The target was a 4Fe-4S ferredoxin-type domain-containing protein. Its binding site consisted largely of loops, bordered by helix and strand residues, and the binder was a 91-residue helical minibinder.

Target sequence: MANIIHYRNKCIGCGICYEMMPENWRMSKKDGKATLLKSVLKKDTSILPIHPAMIPEAQKVAKACPVKIIRVNEF

Starting binder sequence: SFKYEKYFKGLIERADKGLTKQQTRNLLTTIAYILGNEEAAKKAQKVLDETGDKKKALVEILKNVKTEEQAKKVAAQMKITIKVYEKINNS

A model of the two together, with the target as the first chain:
């Protein structure tokens, strides 16, 4: 298992996470930032458990984020 | 006109037509991040805030592109970001 961790307050709205994984991300019409769908908010981070099969694609998204505010933590 | 204008001409028109002011701010910030140039972002944001002219603000920041490699990277990211915002604005 792994978690996607998203520091939304630091998001700049580039849209690449939504482009790469449209099932897990939405772009907010309100502030233009990415929202990690079905995540739990803990303090200032959004956390979503994902199946191990999704790890490679989630890691590609994390690498593509210009501000490096998406993390993939295995557990 | 500016040095690498050919890479951006259609993208500037798409952004001007299709993006909100806030989405344009986000695009300017994204471009500045790719360029490693926060001063460029502040100047272009100021143009946008003072004039409301999205096209003028985009031209202002894109004048800071110094190499063909930067132009290609910025244009590629602009295509993605504009496409994403066009999609959400139409849904």
């Amino acid at each position: 298992m792994a978690n996607i961790i998203h520091y939304r307050n630091k998001c700049i709205g580039c849209g690449i996470c939504y482009e790469m994984m449209p099932e897990n991300w939405r772009m907010s019409k309100k502030d233009g930032k990415a929202t990690l769908l079905k995540s739990v908010l803990k303090k200032d981070t959004s956390i979503l458990p994902i199946h191990p099969a999704m790890i490679p694609e989630a890691q590609k998204v994390a690498k593509a984020c210009p501000v490096k505010i998406i993390r993939v933590n295995e557990f | 006109s500016f040095k690498y204008e050919k890479y951006f001409k259609g993208l500037i028109e798409r952004a001007d037509k299709g993006l909100t002011k806030q989405q344009t701010r986000n695009l300017l910030t994204t471009i500045a991040y790719i360029l490693g140039n926060e001063e460029a972002a502040k100047k272009a944001q100021k143009v946008l805030d003072e004039t409301g002219d999205k096209k003028k603000a985009l031209v202002e920041i894109l004048k800071n592109v110094k190499t063909e490699e930067q132009a290609k990277k910025v244009a590629a990211q602009m295509k993605i970001t504009i496409k994403v915002y066009e999609k959400i604005n139409n849904s």

Binder helices 2 and 5 faced the target's I12–G15 loop, with further contacts at I16, Y18 and E19, the stretch from M27 to G32, and P66 and V67. Every structure and binding outcome here was predicted by computation, and none was measured. Each mutant was made from and compared with the reference, the best design so far, beginning with the starting binder.

## Mutant 1: V84A and Y85D

Relative to the reference, V84A with Y85D was predicted to strongly disfavor complex formation. In helix 5, V84 had rested against target G15, Y18 and M27, while Y85 hydrogen-bonded to the backbone of target G13 and G32. No reliable pose emerged, plausibly because both shorter side chains fell short of these partners.

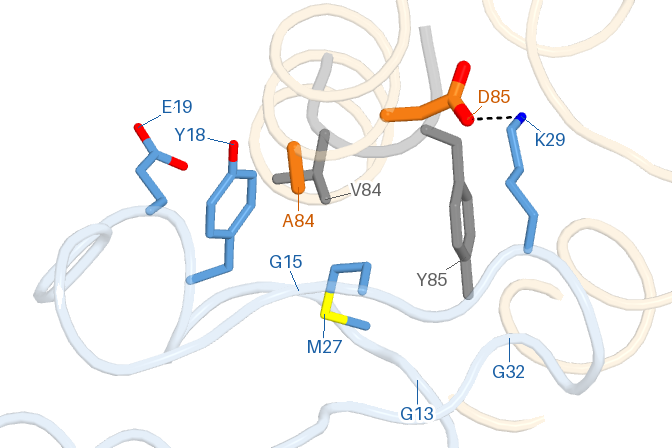
V84A and Y85D near target G13, Y18, M27 and G32, with old side chains gray, new ones orange and target residues blue. These views use one predicted model apiece and draw its polar contacts as dashes; the text counts only contacts that most of the models share.

## Mutant 2: Y33L and Q77I

Predicted binding with Y33L and Q77I worsened sharply. Y33 in helix 2 had covered target I12, P66 and V67, and Q77 in helix 5 had hydrogen-bonded to the target's C14 backbone. An isoleucine side chain cannot make that bond, although either edit could have left the binder without a dependable placement.

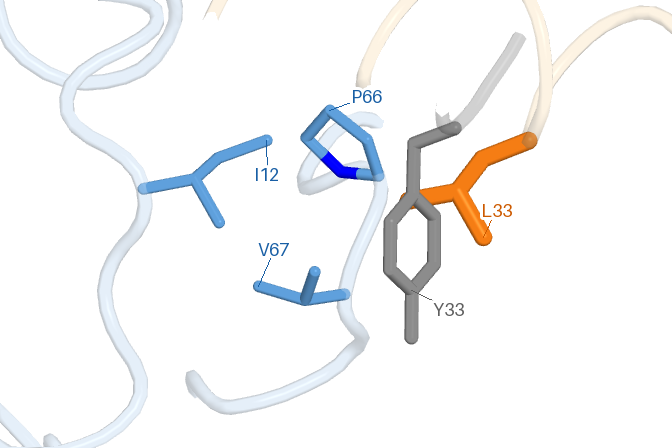
Y33L beside target I12, P66 and V67.

## Mutant 3: N26D and V84F

The N26D, V84F mutant showed much poorer modelled binding, with no convincing pose. N26 in helix 2 had hydrogen-bonded to the target's D31 backbone. Aspartate lacks asparagine's hydrogen-bond donor, and phenylalanine may have overfilled valine's space among target G15, Y18 and M27.

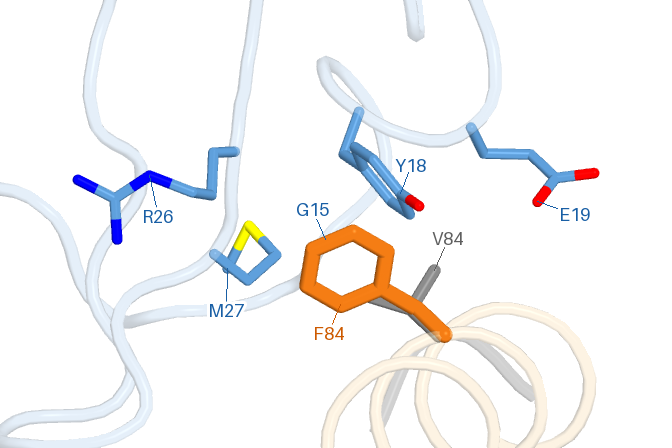
V84F laid onto the reference pose, near target G15, Y18 and M27.

## Mutant 4: N26Q and I88R

For predicted binding, N26Q with I88R was detrimental. Binder residue 26 moved its hydrogen bond from the backbone of target D31 to that of C14. In helix 5, residue 88 traded packing against target M27 and K29 for a salt bridge with E19. The binder shifted toward target A64 and P66, and its I80 left target I16 and E19. The new contacts apparently did not repay those lost.

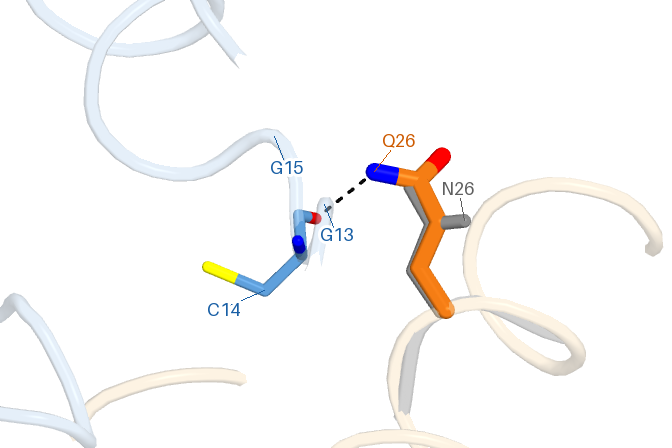
N26Q near target G13, C14 and G15, with the old binder laid onto the new pose.

## Mutant 5: I80Q and Y85M

Compared with the reference, I80Q with Y85M was computed to disfavor association heavily, leaving the pose uncertain. I80 in helix 5 had lain against target I16 and E19. Glutamine made that position polar, while methionine removed the hydroxyl suited to the target's G13 and G32 backbone. Either loss could have mattered.

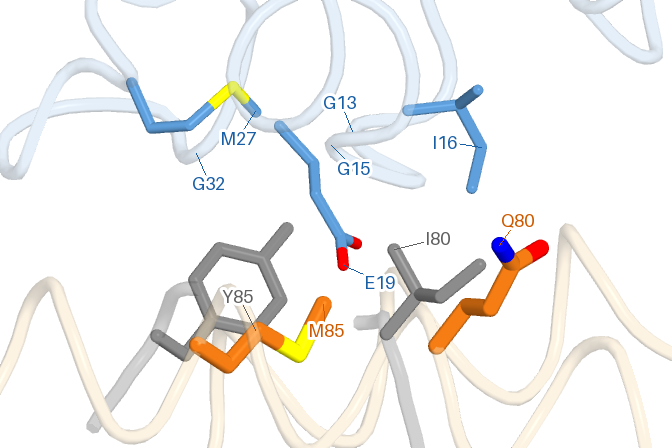
I80Q and Y85M near target G13, I16, E19 and G32.

## Mutant 6: I80K and T81V

Modelled binding with I80K and T81V fell steeply, and no trustworthy complex formed. T81 in helix 5 had both touched target C14 and hydrogen-bonded to its backbone. Valine has threonine's shape without its hydroxyl, and lysine may have brought unwelcome charge beside target I16.

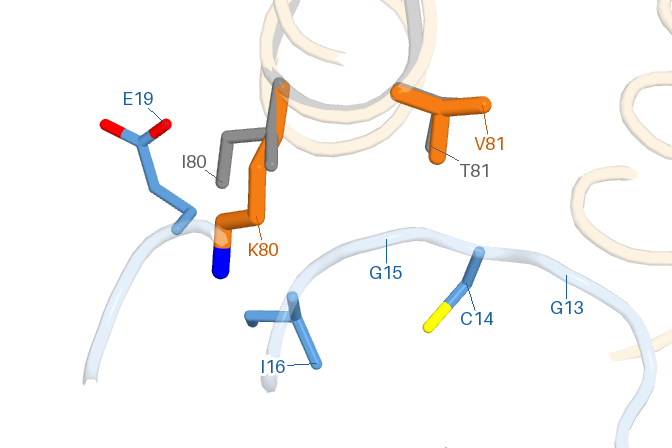
I80K and T81V laid onto the reference pose, near target C14, I16 and E19.

## Mutant 7: Q77F

The Q77F mutant showed far poorer predicted binding. This edit alone left the binder without a reliable pose. The ring could not replace glutamine's hydrogen bond to the target's C14 backbone, and its bulk may also have obstructed the approach.

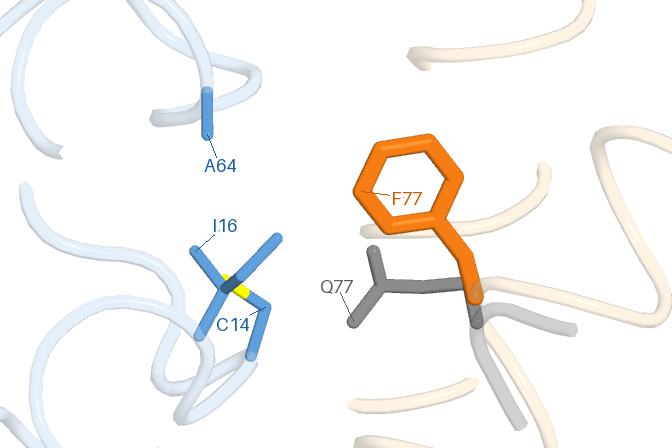
Q77F beside target C14, I16 and A64.

## Mutant 8: N26R and K83E

For computed binding, N26R with K83E was severely detrimental, with no clear placement. K83 in helix 5 had formed a salt bridge with target E19, which glutamate would be expected to repel. Arginine may also have been too long to reproduce asparagine's bond to target D31.

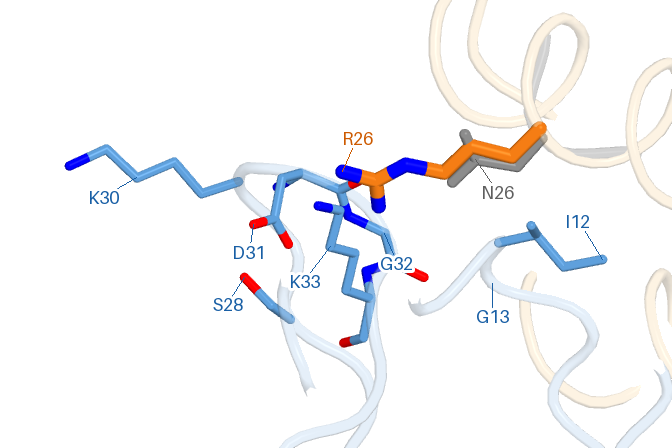
N26R laid onto the reference pose, near target I12, D31 and K33.

## Mutant 9: T81S

Against the reference, T81S was predicted to disfavor complex formation. Serine kept the hydrogen bond to the target's C14 backbone but no longer packed against that residue. Since serine is threonine minus a methyl group, this small nonpolar contact seemed valuable in itself.

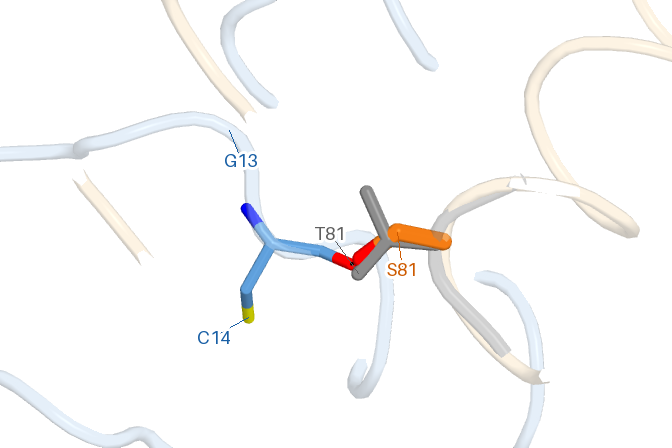
T81S beside target G13 and C14.

## Mutant 10: V84F and Y85W

Predicted binding with V84F and Y85W worsened greatly, and the pose became unreliable. The original pair had reached target G13, G15 and G32, glycines that allow close approach to the backbone. Larger side chains probably prevented that fit, and tryptophan also lacked tyrosine's hydroxyl.

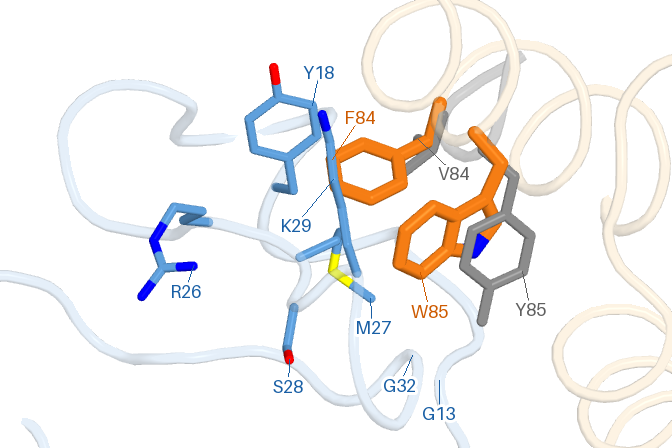
V84F and Y85W laid onto the reference pose, near target G13, Y18, M27 and G32.

## Mutant 11: T30I and I82V

The T30I, I82V mutant showed much weaker computed binding and could not be placed with confidence. T30 in helix 2 had touched target C14, whereas I82 in helix 5 had no consistent target contact. Crowding at C14 or altered packing within the binder could have been responsible.

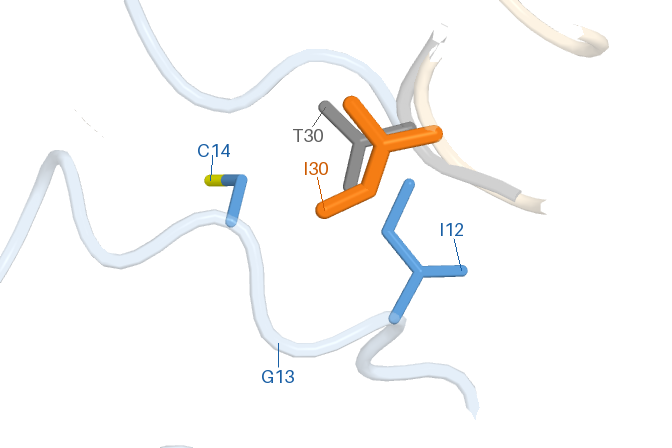
T30I beside target I12, G13 and C14.

## Mutant 12: T29E and T81E

For modelled binding, T29E with T81E was highly detrimental, yielding no credible pose. T29 in helix 2 had leaned on target I12, and binder T81 on target C14. Longer, charged glutamates were probably costly to bury against this uncharged loop segment.

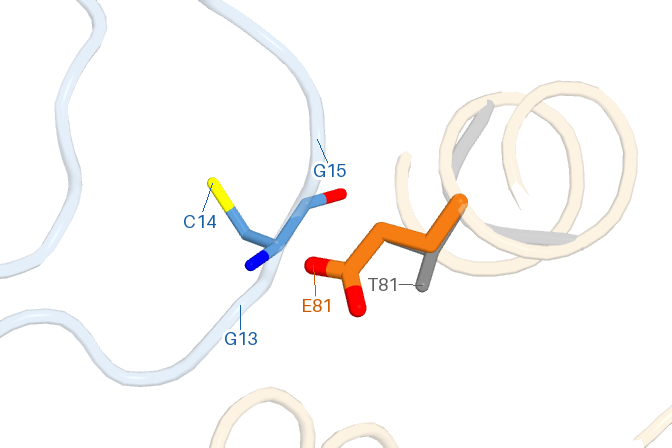
T81E laid onto the reference pose, near target G13, C14 and G15.

## Mutant 13: K87L and S91W

Relative to the reference, K87L with S91W strongly disfavored the predicted complex. K87, late in helix 5, had lain against target Y18, and the binder's terminal S91 had hydrogen-bonded through its backbone to target K29. Both contacts could in principle have survived, so they did not explain why no firm pose emerged.

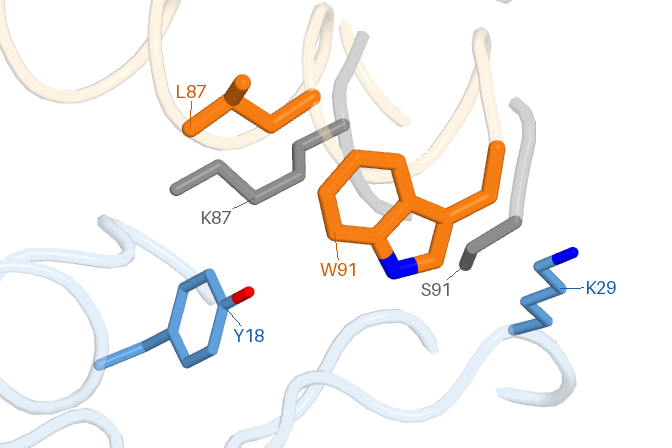
K87L and S91W beside target Y18 and K29.

## Mutant 14: F2M and Y33I

Predicted binding with F2M and Y33I improved, and this mutant became the reference. Binder I33 kept tyrosine's contact with target I12 but not those with P66 and V67. Binder residue 2, in a loop, had no lasting target contact before or after. A compact hydrophobic side chain may have suited I12, but the contacts did not explain the gain or identify which edit produced it.

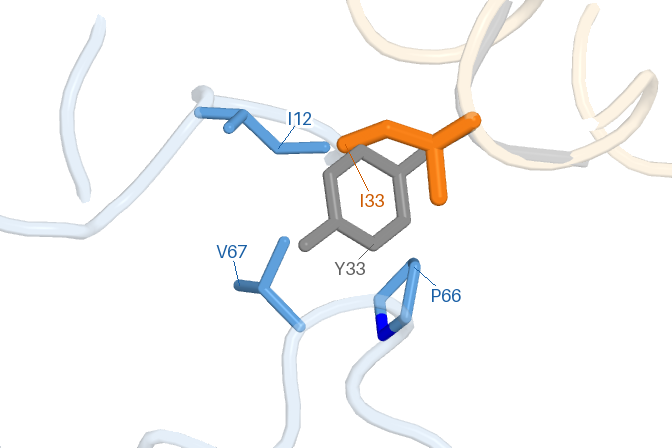
Y33I beside target I12, P66 and V67.

## Mutant 15: I80F and K83R

The I80F, K83R mutant showed far poorer modelled binding, with no dependable pose. Arginine retained the charge that had paired lysine with target E19. A rigid ring fitting badly in isoleucine's place against target I16 and E19 was therefore the likelier cause, though it was not tested alone.

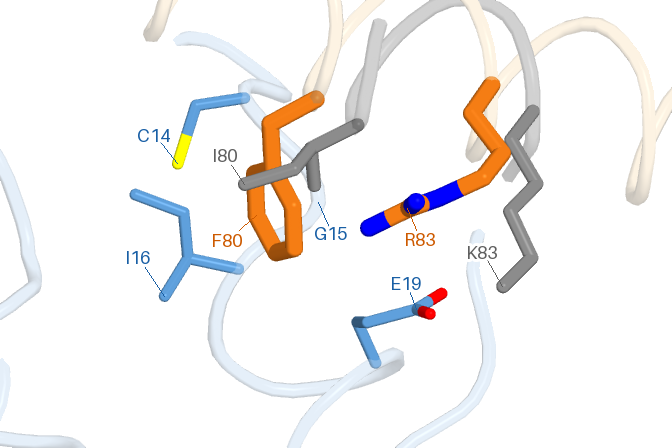
I80F and K83R near target I16 and E19.

## Mutant 16: I88V

For predicted binding, I88V was beneficial, and it was carried forward. In the reference, I88 had touched only target M27. Valine met both M27 and K29, and binder V84 regained contact with M27. The smaller side chain may have let the end of helix 5 settle closer.

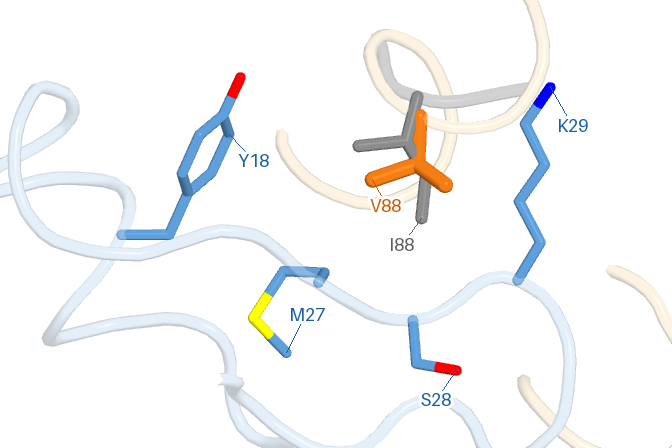
I88V near target Y18, M27 and K29.

## Mutant 17: N26S

Compared with the reference, N26S was predicted to disfavor association greatly. Asparagine had touched target I12 and bonded to the D31 backbone, whereas the shorter serine bonded to the I12 backbone and touched G13. Binder Q22 picked up a bond to D31, but binder Q77 lost its bond to target C14 and V84 left target M27. These losses apparently outweighed the new contacts.

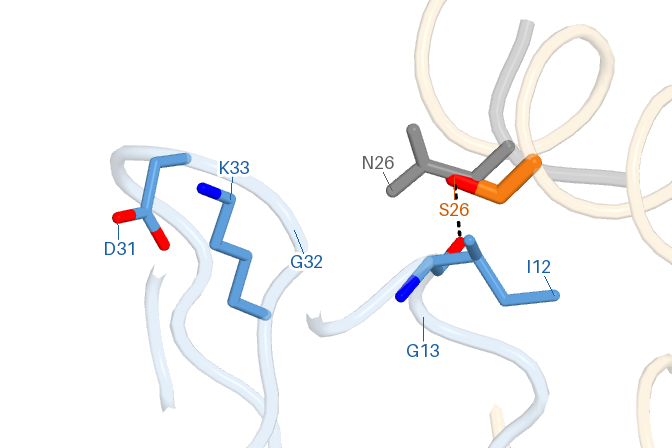
N26S near target I12, G13 and D31.

## Mutant 18: L11F and K83R

Computed binding with L11F and K83R improved, and both edits entered the reference. Binder R83 kept the salt bridge to target E19, though not lysine's packing against it. Residue 11 in helix 1 had no persistent target contact in either form. Arginine's broader charged group or altered packing within the binder might have helped, but their effects could not be separated.

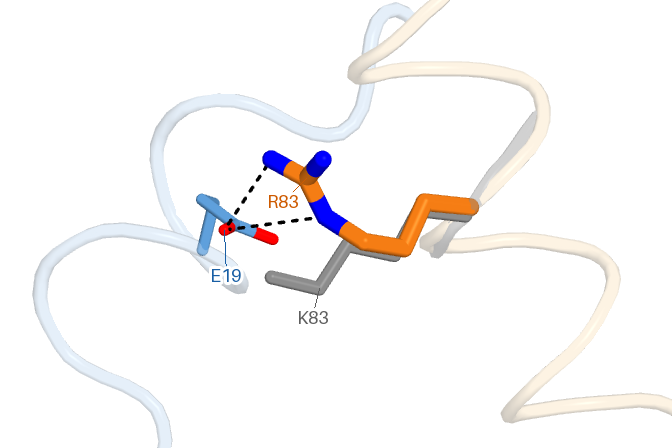
K83R beside target E19.

## Mutant 19: T30I and V84I

The T30I, V84I mutant showed much poorer predicted binding. Binder I30 still touched target I12 and C14, and I84 added target E19 to its contacts with G15 and Y18. However, binder N26 and Q77 lost their hydrogen bonds to the target backbone, suggesting that the extra bulk held the helices slightly away.

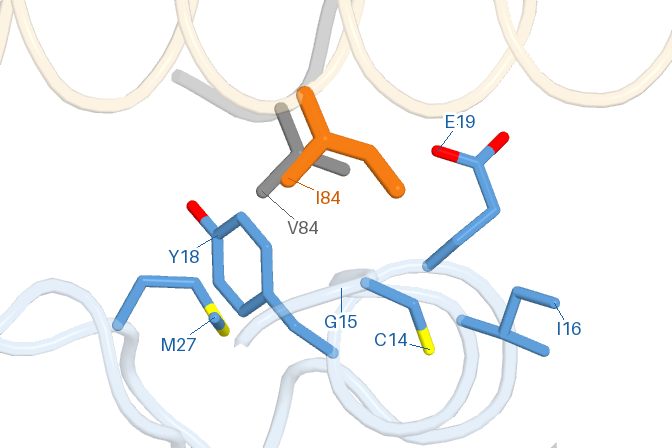
V84I near target G15, Y18, E19 and M27.

## The final design

The best design was mutant 18, which carried F2M, L11F, Y33I, K83R and I88V. It had a confidently modelled interface and was predicted to bind far better than the starting binder.

Final binder sequence: SMKYEKYFKGFIERADKGLTKQQTRNLLTTIAIILGNEEAAKKAQKVLDETGDKKKALVEILKNVKTEEQAKKVAAQMKITIRVYEKVNNS

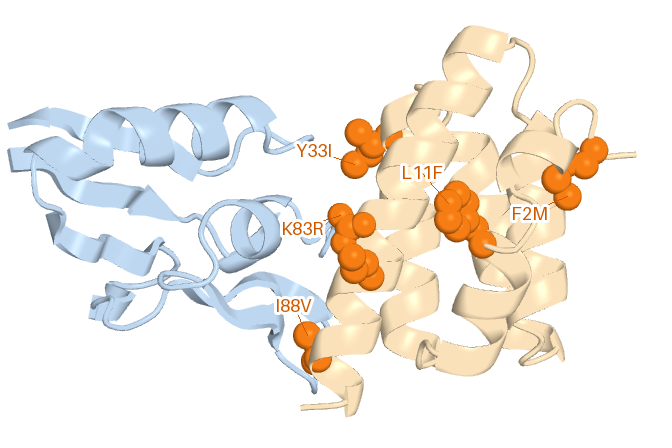
The whole final complex, with the target pale blue, the binder pale orange and side chains that differ from the start as orange spheres.

## What the target wanted

The predictions favored polar side chains that reached the target's exposed backbone: binder N26 to D31, Q77 and T81 to C14, and Y85 to G13 and G32. Single edits supported asparagine at 26, glutamine at 77 and threonine at 81, while the case for tyrosine at 85 rested on paired edits.

Around these bonds, the models favored modestly sized side chains. Binder T29, T30 and I33 gathered around target I12, I80 lay against target I16 and E19, V84 against target G15 and Y18, and V88 against target M27 and K29. A positive residue at binder position 83 complemented target E19.

The predictions argued against removing the backbone-binding groups, adding bulk at binder positions 30, 80 or 84, or placing acidic residues against the target's I12–G15 loop or E19, although much of that evidence came from pairs. Overall, they favored a close fit that preserved the backbone hydrogen bonds over new contacts gained at their expense.